Designing an antibody Fv against Staphylococcus TsaE

The target was the tRNA threonylcarbamoyladenosine biosynthesis protein TsaE: MRIKNIAEMQRFANLLTPLLKAQDVLLLDGDLGAGKTTLSQFIGKALGVKRHISSPTFNIIKSYKGDTLKFHHMDCYRLENSDEDLGFDEFFNDYAVTVVEWSTFIKDYLPDAFLKINIKVINEDEREIELEAKGQHFEEIKEQIIHV

The starting Fv, numbered sequentially along its heavy (H:) and light (L:) chains: VH: EVQLVESGAEVKKPGASVKVSCKASGYTFTDYYMHWVRQAPGQRLEWMGWIDPYDGDTKYSQKFQDRVTITRDTSASTAYMELSSLRSEDTAIYYCARDADTTPRGFVEYEDDYIAYWGQGTLVTVSS VL: QSALTQPASVSGSPGQSITISCTGTSSEVGNLIFVSWFQQHPGKAPKLMLYDVSKRASGVSSRFSGSKSGNTASLTISGLQAEDEADYYCSSPARGGGEVFGGGTKLTVL

All structures and binding outcomes here were computed predictions, not laboratory measurements.

Design 1. H:Y33D/L:F34M replaced two aromatics: H:Tyr33 in CDR-H1, which lay against target Lys50 and hydrogen-bonded to its backbone, and L:Phe34 in CDR-L1, which covered target Lys65 and Asp67 through Lys70. The predicted outcome was a large loss against the starting Fv. No reliable complex emerged, so the contacts could not show which replacement was responsible.

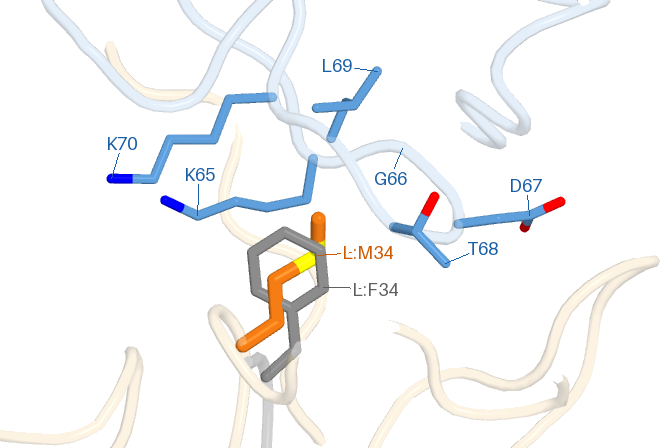
L:F34M beside target Lys65 through Lys70, with the old side chain gray, the new one orange and the target blue. Here and below, any dashes link polar atoms that lie close in one sampled model; some don't hold up in repeat predictions, and the text doesn't count them.

Design 2. H:Y32E/L:R95I changed H:Tyr32, which rested on target Arg51, and CDR-L3's L:Arg95, which touched Thr68. Predicted binding increased greatly, and this became the current lead. H:Glu32 formed a salt bridge with Arg51, L:Ile95 settled against Asp67, and L:Asn31 gained a hydrogen bond to the Thr68 backbone. The new charge pair plausibly helped outweigh contacts lost elsewhere.

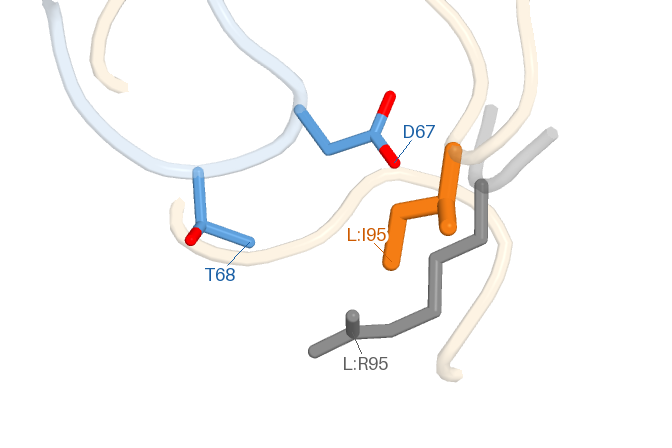
L:R95I with target Asp67 and Thr68.

Design 3. H:W50D/L:I95N altered CDR-H2's H:Trp50, which lay against target Lys50, and L:Ile95, beside Asp67. Modelled affinity fell below that of the current lead. H:Asp50 paired with Lys50, but L:Asn95 only grazed Asp67 and Thr68. The salt bridge apparently could not repay the nonpolar surface given up.

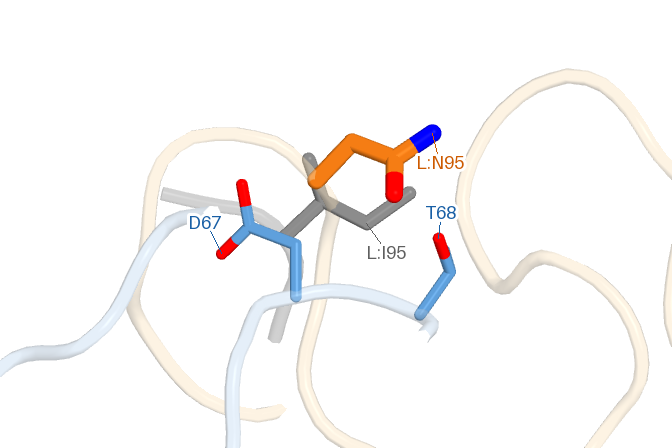
L:I95N near target Asp67 and Thr68.

Design 4. H:F107E/L:I95F replaced CDR-H3's H:Phe107, which contacted target Ile60 and Leu86, and L:Ile95, next to Asp67. With both applied, predicted binding went down sharply. H:Glu107 kept the backbone hydrogen bonds to Ile60 and Ile61 and reached Arg78, while L:Phe95 touched Asp67 and Thr68. A carboxylate on that hydrophobic patch was probably costly, though L:Asn31 also lost its packing on Thr68.

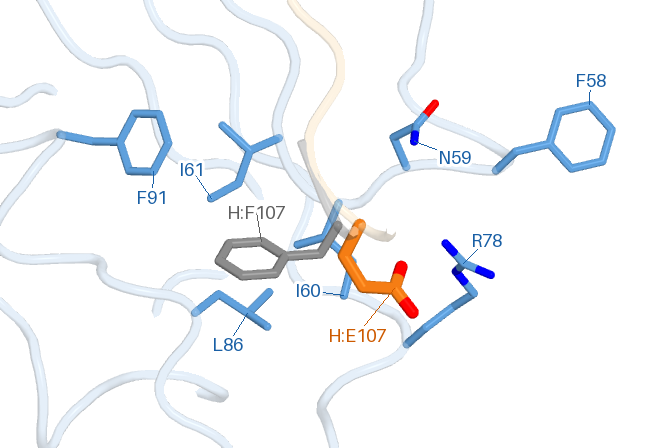
H:F107E among target Ile60, Ile61, Arg78, Leu86 and Phe91.

Design 5. H:G106F/L:F34I changed H:Gly106, which brushed target Asn59, and L:Phe34, which lay on Lys65 and Lys70. This Fv was expected to bind far less avidly than the current lead. Its placement was too uncertain to interpret; crowding in CDR-H3 and loss of the light-chain ring were both possible causes.

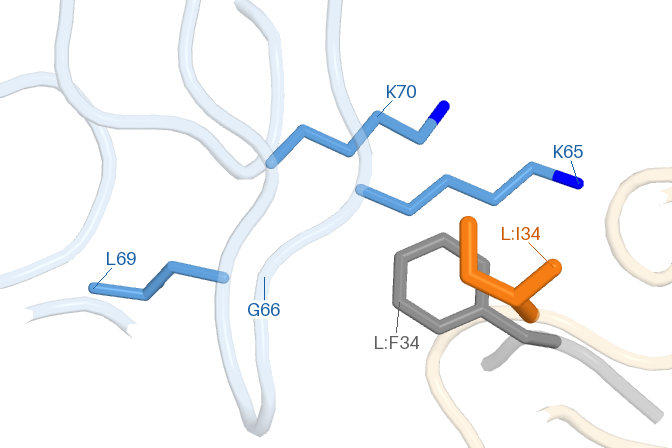
L:F34I with target Lys65, Gly66, Leu69 and Lys70.

Design 6. H:A100G/H:V108G trimmed H:Ala100, which had no persistent target contact, and H:Val108, which sat on target Ile61 and Phe91. The prediction was reduced binding. H:Gly108 scarcely reached Asn59 and Ile61, H:Phe107 lost its backbone bond to Ile61, and H:Arg105 paired with Glu90 but approached the like-charged Lys70. The glycines probably cost hydrophobic contact and loosened the loop.

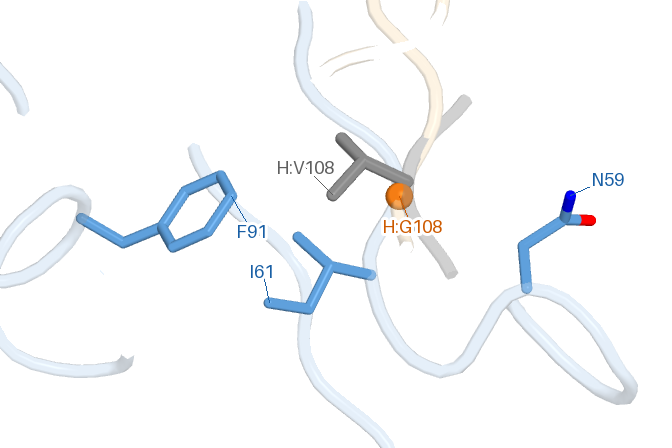
H:V108G with target Asn59, Ile61 and Phe91.

Design 7. H:D113Q/L:I95Y replaced CDR-H3's H:Asp113, which touched target Lys50 and formed a salt bridge with Lys65, and L:Ile95, against Asp67. Relative to the current lead, the computed outcome was a heavy loss. H:Gln113 contacted Arg51 and Lys65 without a charge pair, and L:Tyr95 shifted to Thr68, where L:Asn31 lost its packing. Either the missing charge or the bulkier ring could have been responsible.

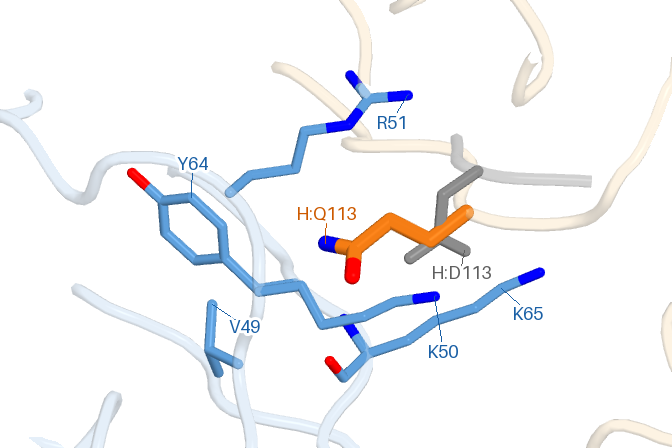
H:D113Q near target Lys50, Arg51 and Lys65.

Design 8. L:F34Y added a hydroxyl to the ring lying on target Lys65 and Lys70. Predicted binding showed essentially no change, and the current lead was retained. L:Tyr34 contacted Lys65 and Gly66 and hydrogen-bonded to the Gly66 and Leu69 backbones. Those bonds may merely have offset the hydroxyl's desolvation and the lost Lys70 contact.

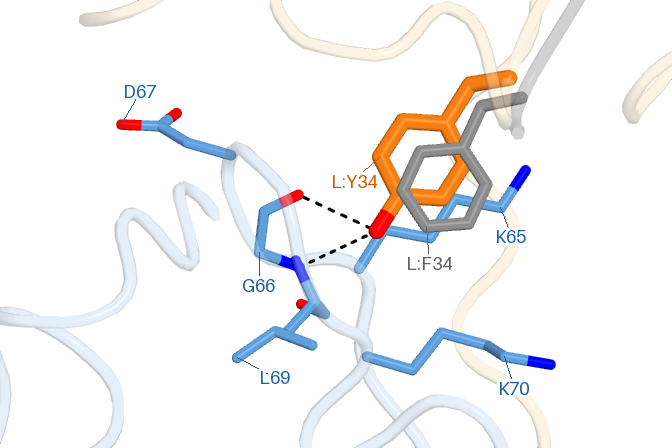
L:F34Y with target Lys65, Gly66, Leu69 and Lys70.

Design 9. H:E32Y/L:F34Y combined the same replacement at L:Phe34 with reversion of H:Glu32, the salt-bridge partner of target Arg51. Modelled affinity stood far below that of the current lead. H:Tyr32 simply rested on Arg51, L:Tyr34 bonded to the Gly66 backbone, and L:Asn31 let go of Thr68. Since L:F34Y alone had been neutral, this pointed to the glutamate as important.

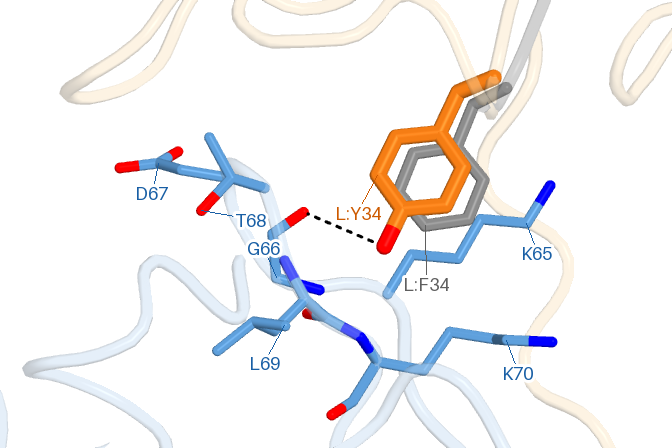
L:F34Y, made alongside H:E32Y, with target Lys65 through Lys70.

Design 10. H:Y33H/H:D57E changed H:Tyr33, which bonded to the target Lys50 backbone and touched Arg51, and CDR-H2's H:Asp57, which had no lasting contact. Predicted binding went up, making this the current lead. H:His33 lay against Lys50, while H:Glu57 stayed free. H:Ala100 and H:Glu111 regained contacts with Arg51 and H:Asp112 with Lys65, although H:Asp99 lost its Arg51 salt bridge. The smaller ring may have let CDR-H3 settle better, but neither replacement was tested alone.

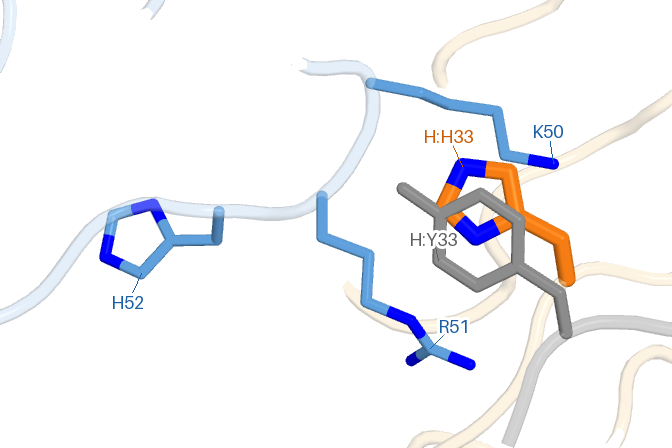
H:Y33H beside target Lys50, Arg51 and His52.

Design 11. H:D112N neutralized a CDR-H3 residue that paired with target Lys65 and bonded to Arg51 through its own backbone. This Fv was expected to bind more avidly and became the current lead. H:Asn112 kept the backbone bond and gave up the salt bridge, while H:Asp113 gained one with Arg51. Removing a charge from this acidic stretch perhaps eased repulsion and freed its neighbour to pair better.

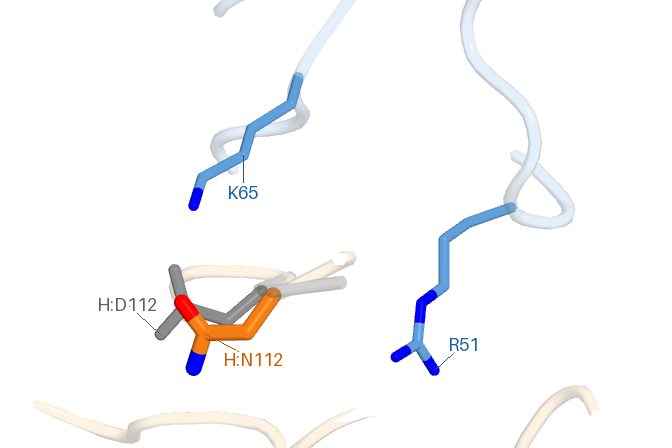
H:D112N with target Arg51 and Lys65.

Design 12. H:D113S/L:I33H replaced H:Asp113, which paired with target Arg51 and touched Lys50 and Lys65, and CDR-L1's L:Ile33, which lay on Tyr95. The prediction was weaker binding. H:Ser113 hardly reached the lysines, L:His33 stayed on Tyr95, and L:Asn31 lost Thr68. As in design 7, losing the aspartate was a plausible but unisolated cause.

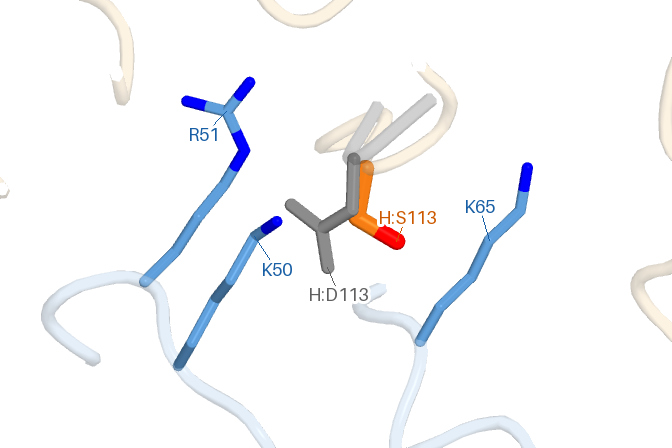
H:D113S near target Lys50, Arg51 and Lys65.

Design 13. H:E109Y/H:N112D changed H:Glu109, which touched target Asn59 and Lys62 and made backbone bonds with Ile61 and Ser63, and reverted H:Asn112, whose backbone held Arg51. The predicted outcome was a loss against the current lead. H:Tyr109 preserved the glutamate's contacts, but H:Asp112 reclaimed Lys65 and H:Asp113 lost its Arg51 salt bridge. Undoing design 11 could have been explanation enough.

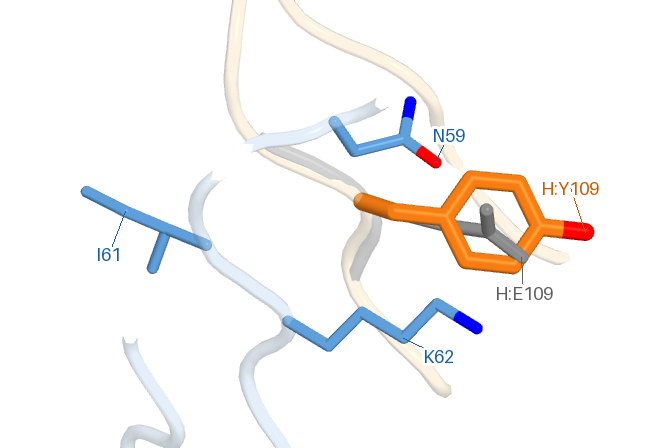
H:E109Y along target Asn59, Ile61 and Lys62.

Design 14. H:E109S/L:F34L shortened H:Glu109, beside target Asn59 and Lys62, and replaced L:Phe34, which spanned Lys65, Leu69 and Lys70. Computed binding decreased. H:Ser109 kept the backbone pairing but lost Lys62, L:Leu34 touched only Lys65, and CDR-L1 lost contacts with Thr68 and Tyr95. Despite heavy-chain gains elsewhere, both smaller side chains probably left too much surface uncovered.

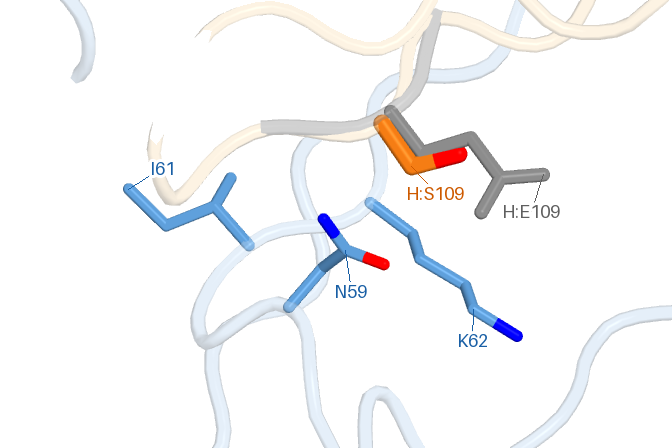
H:E109S along target Asn59, Ile61 and Lys62.

The best overall was design 11, carrying H:Y32E/H:Y33H/H:D57E/H:D112N/L:R95I, with a confidently modelled interface and far better predicted binding than the start: VH: EVQLVESGAEVKKPGASVKVSCKASGYTFTDEHMHWVRQAPGQRLEWMGWIDPYDGETKYSQKFQDRVTITRDTSASTAYMELSSLRSEDTAIYYCARDADTTPRGFVEYENDYIAYWGQGTLVTVSS VL: QSALTQPASVSGSPGQSITISCTGTSSEVGNLIFVSWFQQHPGKAPKLMLYDVSKRASGVSSRFSGSKSGNTASLTISGLQAEDEADYYCSSPAIGGGEVFGGGTKLTVL

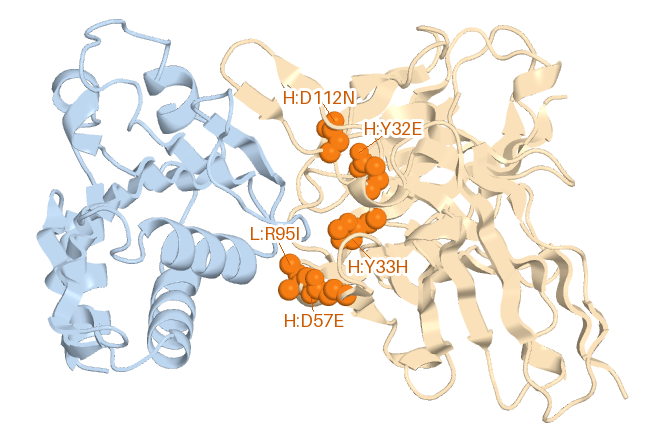
The final complex, with the target pale blue, the Fv pale orange and side chains differing from the start as orange spheres.

The predictions favored a CDR-H3 whose residues 107 to 111 paired with the target backbone at Ile61 and Ser63, with hydrophobic H:Phe107 and H:Val108 covering Ile60, Ile61, Leu86 and Phe91. The basic patch of Lys50, Arg51 and Lys65 favored well-placed acids, most clearly H:Glu32 and probably H:Asp113, with neutral asparagine at H:112 and the rings of H:His33 and H:Trp50 against Lys50. Along target Lys65 to Lys70, the preference appeared to be phenylalanine or tyrosine at L:34, isoleucine at L:95, and L:Asn31 holding Thr68.

Designs fared worse when they trimmed the CDR-H3 hydrophobic contacts, removed the ring at L:34, or put an aromatic or asparagine at L:95, though these replacements always came paired with others. Above all, the predictions argued against trading a packed aromatic for an acid just to gain a salt bridge, except at H:32, where glutamate was preferred.